Researcher: Which surface of the target does this antibody Fv cover?

Modeller: It lies across a patch of beta strands and neighbouring loops, with charged and aromatic side chains exposed, on a beta-hexosaminidase bacterial type N-terminal domain-containing protein from Cytophagia. All structures and binding effects here come from a prediction model, not from laboratory measurement.

Researcher: The target sequence is: MPLHFLLYTFYFFQSAQPFVLPQKPLIAVAGTNPELRQMAEQFAKQLGSATGRNTRVFAGNFRVKNGINLVVSKDPKLGKEGYFLEVTTQQITITAEQTAGFRNGLNALLKRMPVEIANATKTENVKWEVACCYVQSTD

The starting Fv, numbered sequentially along each chain, is: VH: EVQLVESGGGLVQPGGSLRLSCAASGFTFRVYKDTWVRQAPGKGLEWIGYIINILDSTYYASWAKSRSTISRDTSKNTVYLQMGSLRAEDMAVYYCARSFSQSHLYLEAWGQGTTVTVSS VL: AIRMTQSPSSFSASTGDRVTITCQASESIFDTLSWYQQKPGKAPKLLIYYADDLESGVPSRFSGSGSGTDFTLTISSLQPEDFATYYCAQWVDYPDPRVVFGGGTKVEIK

Structure prediction before any mutation:
């Protein structure tokens, strides 16, 4: 590869450390969409059941640090089912336009969580962490 | 250690337009936001708008929407601000700034600024 | 729209002083507040994000506190290089993205 090609695809920084789920997880839902709020509550119940951690959902015009943020965007590249999932050491963010996109983003997050997320009751000795990543689905 | 360098400032006439460039170099992230902020002489900071690199989605302050365009040229790793219908109140130092994630809008890296002077 | 009110607008202090600057949001913004330092003729520099998280390379004498509407930047022992103007900024990216800066607080040498 020529050196000038490296300037277009430049070196990515990605933390080696994961997002660590806090002992009282928070899920922030942007906007007032009742379907999205219900979807977030269902995810919070699943997370609470599998981790044994008191998980809360907040709706409002803010993001929570050390939490999971569901953010509405009207960007035309997202469409009905598109989403972005970003995991950093400070937060998890799912960006989508519509509830189908959020569903797809939450499913992508579940696939990156410890397999014990599927359990109906708390599993002991699980490292509740998610590796930092960026996942994009725009169609 | 990303470096941002603005250019394209200078003297413009009222009713004219400006086109500012912000060239980025160095280490960066896959997903980021580039923001324009301005500061009139002796005044505070005023947000103009931003663009998200992966989507080319643009967002503007309400006062800027009608006469401003933020765009990017990915082949040159450069973000632009175009603003028309310039007035004396648009005289300012214009900064570009970068947020190293789509997940926030605090401004982690800043350019040195470029000065726009609007003649009378 | 959210307004950010900084106080004081300016004050004089001596090297070694403990300095407290406040920022008040017109409605709750939870933790989505950052602090910037700007020296004359220079670009702003991020000091603190998410109300109390220190940016890499920023000295530990700087600290932030607060949540909701009331936020504080503290410099535990003012150094000569800390004479500058400080801005708080609220950021929001939904429903209408924006960054809202406070009016600034100028810290001058006594």
């Amino acid at each position: 590869m020529p050196l000038h090609f490296l300037l277009y695809t430049f070196y990515f920084f990605q933390s080696a450390q994961p997002f660590v789920l806090p002992q009282k997880p928070l899920i922030a839902v942007a906007g007032t969409n009742p379907e999205l709020r219900q979807m977030a509550e269902q995810f919070a119940k699943q997370l609470g059941s599998a981790t044994g951690r008191n998980t809360r959902v907040f709706a409002g015009n803010f993001r929570v640090k050390n939490g999971i943020n569901l953010v509405v965007s009207k960007d035309p590249k997202l469409g009905k089912e598109g989403y972005f999932l970003e995991v950093t050491t400070q937060q998890i963010t799912i960006t989508a336009e519509q509830t189908a996109g959020f569903r797809n983003g939450l499913n992508a997050l579940l696939k990156r969580m410890p397999v014990e997320i599927a359990n109906a009751t708390k599993t002991e000795n699980v490292k509740w962490e998610v590796a930092c990543c960026y996942v994009q689905s725009t169609d | 250690e990303v470096q941002l360098v603005e250019s394209g400032g200078g003297l413009v006439q009222p009713g004219g337009s400006l086109r500012l460039s912000c060239a980025a170099s160095g280490f960066t992230f896959r997903v980021y936001k580039d923001t324009w902020v301005r500061q009139a002489p002796g005044k505070g900071l005023e947000w103009i708008g931003y663009i998200i690199n992966i989507l080319d989605s643009t967002y503007y302050a309400s006062w800027a929407k009608s006469r401003s365009t933020i765009s990017r040229d990915t082949s040159k790793n450069t973000v632009y601000l175009q603003m028309g219908s310039l007035r004396a109140e648009d005289m300012a130092v214009y900064y570009c700034a970068r947020s190293f994630s789509q997940s926030h809008l605090y401004l982690e890296a800043w350019g040195q600024g470029t000065t726009v002077t609007v003649s009378s | 729209a959210i307004r950010m009110t900084q106080s004081p607008s300016s004050f004089s202090a001596s090297t070694g002083d403990r300095v407290t600057i406040t920022c008040q949001a017109s409605e709750s913004i939870f933790d989505t507040l950052s602090w910037y330092q700007q020296k004359p003729g220079k670009a702003p520099k991020l000091l603190i994000y998410y109300a109390d998280d220190l940016e890499s390379g920023v000295p530990s004498r700087f600290s932030g506190s607060g949540s909701g509407t009331d936020f504080t930047l503290t410099i535990s022992s003012l150094q000569p290089e800390d004479f500058a103007t400080y801005y708080c900024a609220q950021w929001v990216d939904y429903p209408d993205p924006r960054v809202v800066f406070g009016g600034g607080t100028k810290v001058e040498i006594k």

What does heavy-chain Q102G do?

Modeller: That candidate is predicted to bind far worse. In CDR-H3, Gln102 rests against target Glu86 and shares a backbone hydrogen bond with it, whereas the glycine version has no reliable placement on the target. Glycine removes the side chain and frees the backbone, which may unsettle the loop.

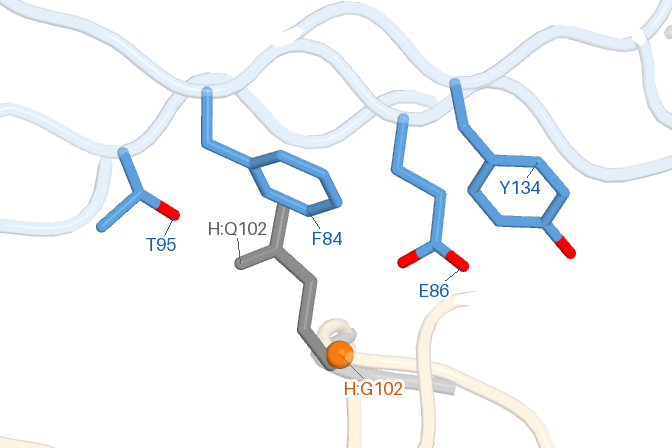
Heavy-chain Q102G is shown with the old side chain gray, the new residue orange, and target Phe84, Glu86, Thr95 and Tyr134 blue. Here and below, any dashes link polar atoms that lie close in one sampled model; the discussion ignores those that don't recur across predictions.

Researcher: What about light-chain T32D?

Modeller: It ranks higher and becomes the parent sequence, on which further changes are made. Thr32 in CDR-L1 only grazes target Phe62 and Arg63. Aspartate lies against Phe62 and hydrogen-bonds to the Arg63 backbone, so its carboxylate probably anchors this loop more firmly. Elsewhere, heavy-chain Tyr59 gains a hydrogen bond to target Ser73, and some packing contacts come and go.

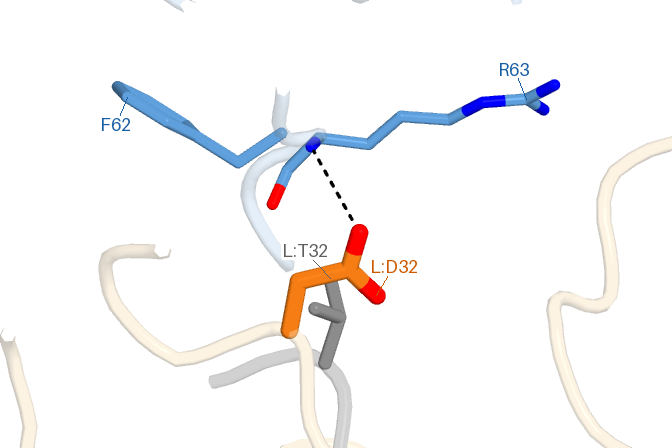
Light-chain T32D appears beside target Phe62 and Arg63.

Researcher: And light-chain Y50F?

Modeller: The ranking is about the same, so the parent sequence keeps tyrosine. Tyr50 in CDR-L2 contacts target Val64 and Lys65 and hydrogen-bonds to Gln91. Phenylalanine loses that bond, keeps the packing and also meets target Arg63. The hydroxyl seems dispensable while the ring remains.

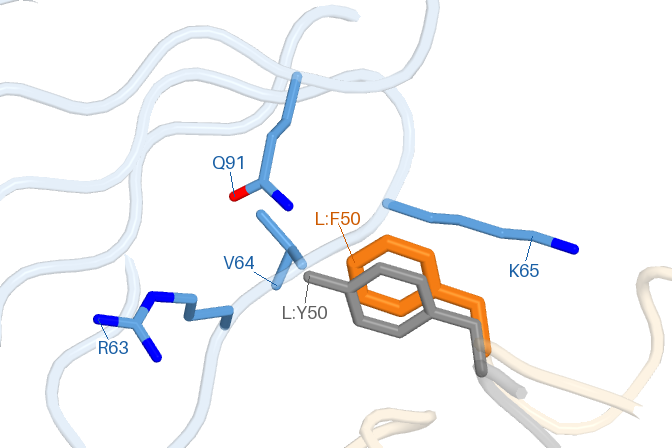
Light-chain Y50F is drawn with target Arg63, Val64, Lys65 and Gln91.

Researcher: How does heavy-chain S103Y fare together with light-chain V92L?

Modeller: This is expected to be a far weaker binder. Ser103 in CDR-H3 hydrogen-bonds to target Glu86 and Thr93, with backbone bonds to Glu86 and Gln91, while Val92 in CDR-L3 merely brushes target Asn61. The new complex is too uncertain to describe. Serine has more to lose, but this pair alone cannot assign the blame.

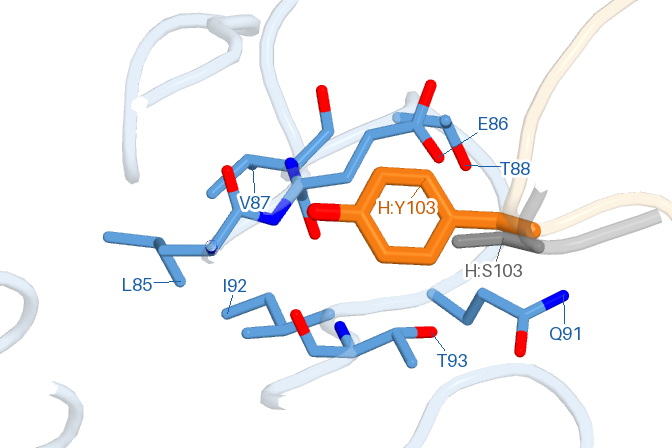
Heavy-chain S103Y is overlaid on the parent's pose near target Glu86, Thr88, Gln91 and Thr93.

Researcher: Suppose heavy-chain Y106F comes with light-chain V92Y and Y94T.

Modeller: The candidate ranks far lower. Phenylalanine lacks the hydroxyl for heavy-chain Tyr106's hydrogen bond to target Gln90. In CDR-L3, threonine removes the Tyr94 ring that lies on target Gly31, and position 92 gains bulk near target Asn61. Any of these could matter, and no dependable arrangement emerges to distinguish them.

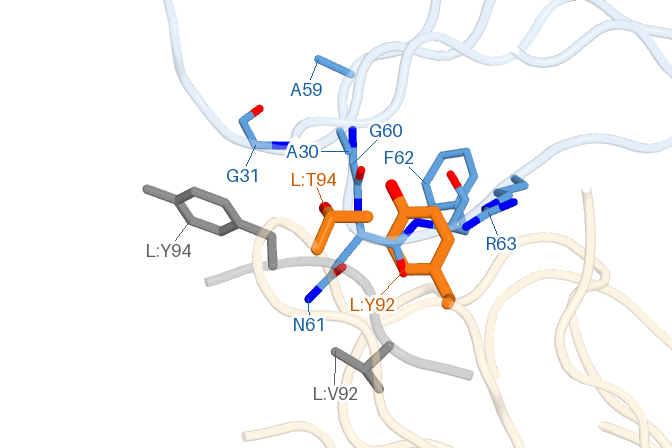
Light-chain Y94T and V92Y are overlaid on the parent's pose near target Ala30, Gly31 and Asn61.

Researcher: What of heavy-chain S57V and S103A with light-chain D93Y?

Modeller: Predicted binding is much worse, with no trustworthy bound structure. Heavy-chain Ser57, in CDR-H2, hydrogen-bonds to target Asp75, and light-chain Asp93, in CDR-L3, forms a salt bridge with target Arg63. The changes strip away both serine hydroxyls and that negative charge, plausibly leaving charged target groups without partners, though their separate effects are unknown.

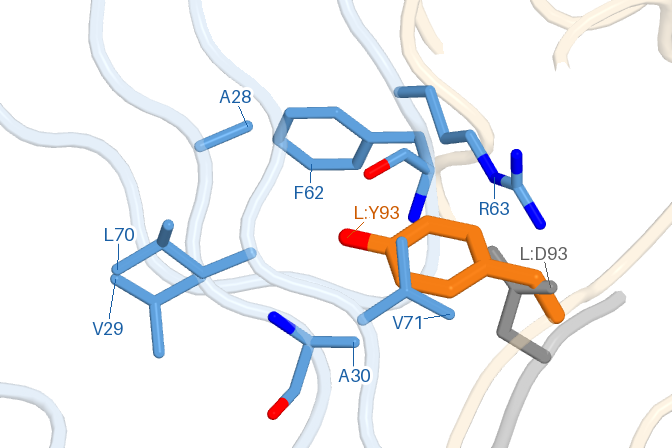
Light-chain D93Y is overlaid on the parent's pose near target Ala30, Arg63 and Val71.

Researcher: And heavy-chain S103Y by itself?

Modeller: It ranks far lower, so this change is damaging even without light-chain V92L. Serine fits closely among target Glu86, Gln91 and Thr93. Tyrosine's contacts cannot be read with confidence, but its ring is probably too large for that polar niche and carries the hydroxyl too far out.

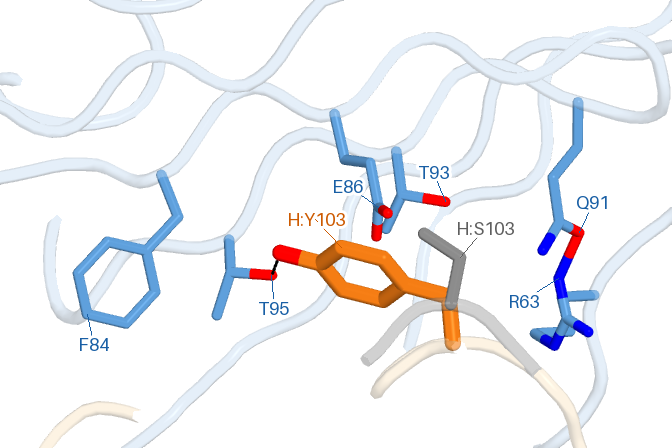
Heavy-chain S103Y is shown among target Arg63, Phe84, Glu86, Gln91, Thr93 and Thr95.

Researcher: What happens with heavy-chain S57N, Q102D and Y106F?

Modeller: A much weaker binder is expected, and its position on the target is unresolved. In the parent sequence, Gln102 now only skims target Glu86 and its neighbours, but aspartate there could repel that glutamate. Asparagine alters the reach of the group bonding to target Asp75, and phenylalanine cannot keep the bond to target Gln90. None is singled out as the cause.

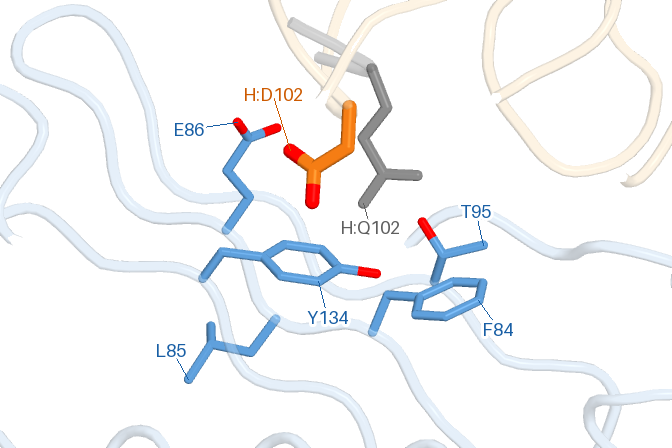
Heavy-chain Q102D is overlaid on the parent's pose near target Phe84, Glu86, Thr95 and Tyr134.

Researcher: How about heavy-chain I54Y, S103T and L105V?

Modeller: This candidate is predicted to bind better, and all three changes enter the parent sequence. Ile54 in CDR-H2 touches target Phe84 and Tyr134, while tyrosine touches Phe84 and Gln136. Thr103 keeps the backbone bonds to target Glu86 and Gln91 but trades serine's side-chain bonds to Glu86 and Thr93 for packing. Val105, like leucine, leans on target Arg63. Light-chain Asp31 also picks up target Lys65, and heavy-chain Tyr106 loses its hydrogen bond. The credit belongs to the combination.

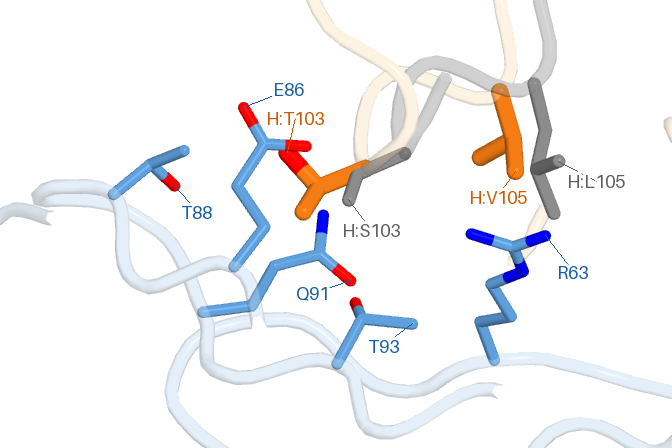
Heavy-chain S103T and L105V appear with target Arg63, Glu86, Thr88, Gln91 and Thr93.

Researcher: What does light-chain D31I give?

Modeller: A far lower ranking. Asp31 in CDR-L1 sits against target Lys65, and the isoleucine version finds no convincing fit. A branched hydrocarbon probably suits this positively charged neighbourhood poorly, or it may distort the antibody loop.

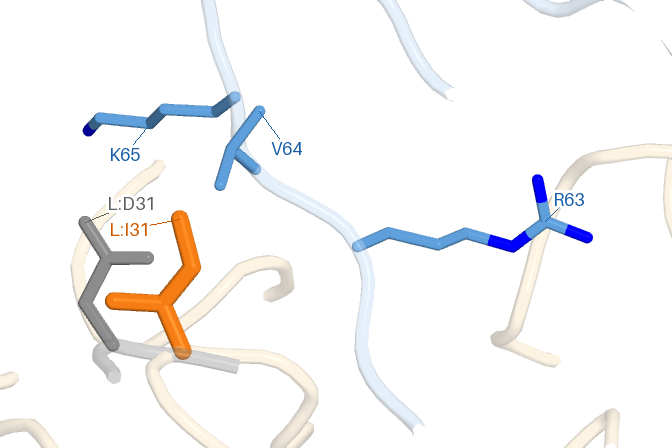
Light-chain D31I is drawn beside target Arg63, Val64 and Lys65.

Researcher: Take heavy-chain S57V with light-chain F30W and Q90F.

Modeller: Together they are predicted to bind far worse, leaving the new contacts uncertain. Light-chain Phe30 nestles among target Leu26, Phe58, Phe62 and Val64, where tryptophan may be too bulky. Light-chain Gln90 hydrogen-bonds to the backbone of target Asn61, and heavy-chain Ser57 to target Asp75. Neither nonpolar replacement can supply such a bond, so there are several possible causes.

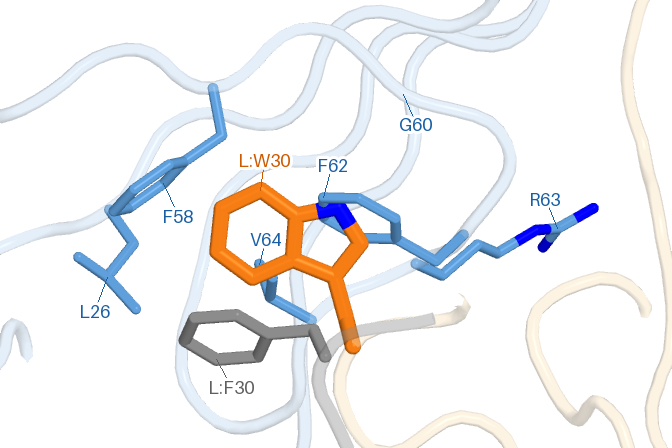
Light-chain F30W is overlaid on the parent's pose near target Leu26, Phe58, Phe62 and Val64.

Researcher: And heavy-chain T103S with light-chain F30Y?

Modeller: The pair is expected to make a stronger binder and becomes the parent sequence. Serine recovers its hydrogen bonds to target Glu86 and Thr93 and adds a backbone bond to Arg63, while heavy-chain Tyr106 regains target Gln90. Light-chain Tyr30 covers the same hydrophobic patch as phenylalanine. The restored polar network may help, but the two changes are not separated.

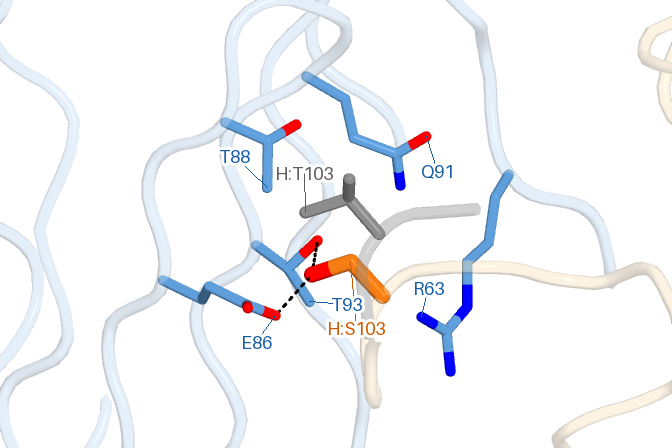
Heavy-chain T103S is shown with target Arg63, Glu86, Thr88, Gln91 and Thr93.

Researcher: What about heavy-chain V105T?

Modeller: It ranks higher and is carried forward. Both valine and threonine rest on target Arg63, so the contacts do not explain the gain. A similarly shaped but more polar side chain may simply be more comfortable beside a charge.

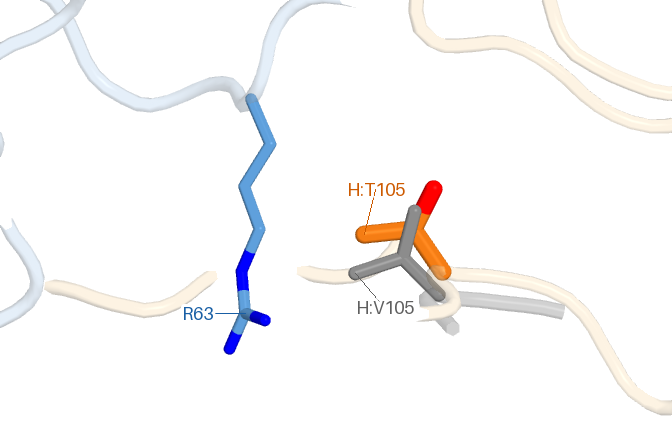
Heavy-chain V105T appears next to target Arg63.

Researcher: And heavy-chain Y54I?

Modeller: Predicted binding is essentially unchanged, and tyrosine stays. Tyr54 contacts target Leu78, Phe84 and Gln136, whereas isoleucine contacts Phe84 and Tyr134, and heavy-chain Val31 newly meets target Glu86. Either side chain seems adequate for covering Phe84.

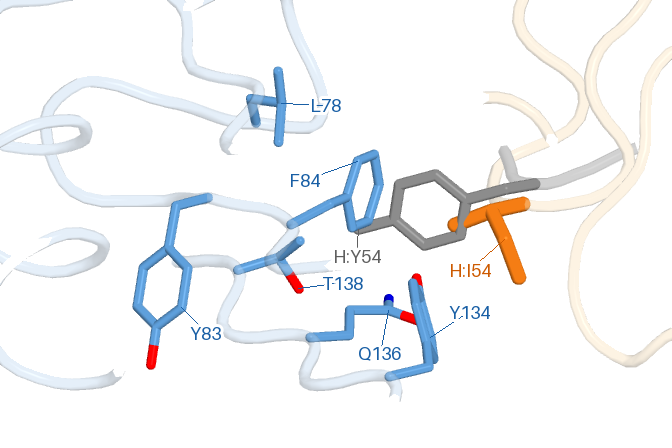
Heavy-chain Y54I is drawn with target Leu78, Phe84, Tyr134 and Gln136.

Researcher: Which design comes out best overall?

Modeller: The one with heavy-chain I54Y and L105T and light-chain F30Y and T32D, with heavy-chain Ser103 as at the start. It ranks far higher than the starting Fv, and its interface is confidently predicted.

Its sequence is: VH: EVQLVESGGGLVQPGGSLRLSCAASGFTFRVYKDTWVRQAPGKGLEWIGYIINYLDSTYYASWAKSRSTISRDTSKNTVYLQMGSLRAEDMAVYYCARSFSQSHTYLEAWGQGTTVTVSS VL: AIRMTQSPSSFSASTGDRVTITCQASESIYDDLSWYQQKPGKAPKLLIYYADDLESGVPSRFSGSGSGTDFTLTISSLQPEDFATYYCAQWVDYPDPRVVFGGGTKVEIK

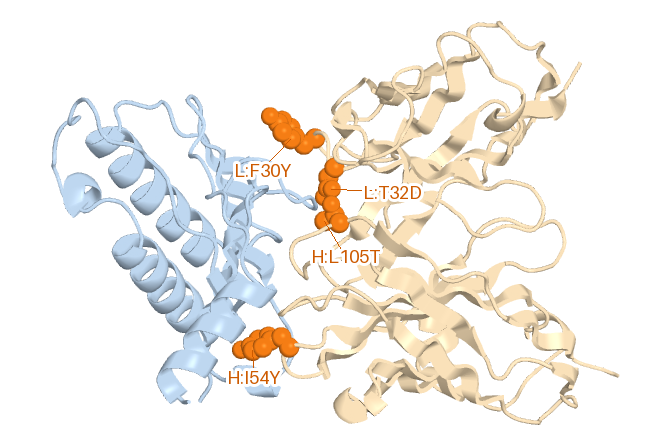
The whole final complex shows the target in pale blue and the binder in pale orange, with side chains that differ from the start as orange spheres.

Researcher: So what does this target want from a binder?

Modeller: The predictions favor small hydroxyl-bearing residues in heavy-chain CDR-H3: serine at 103, bonding to target Glu86 and Thr93, and threonine at 105 beside Arg63. On the light chain, they favor aspartate at 32 for the Arg63 backbone, and tyrosine or phenylalanine at 30 on the hydrophobic patch around target Phe58 and Phe62. The best model also keeps salt bridges from light-chain Asp52 and Asp53 to target Lys65 and from Asp93 to target Arg63, plus the bond from heavy-chain Ser57 to target Asp75. There is latitude at light-chain 50, for tyrosine or phenylalanine, and at heavy-chain 54, for tyrosine or isoleucine.

The clearest things to avoid are glycine at heavy-chain 102, tyrosine at heavy-chain 103 and isoleucine at light-chain 31. Combinations that replace hydrogen-bonding side chains with nonpolar ones are also predicted to bind far worse, although the cost of each individual change remains unknown.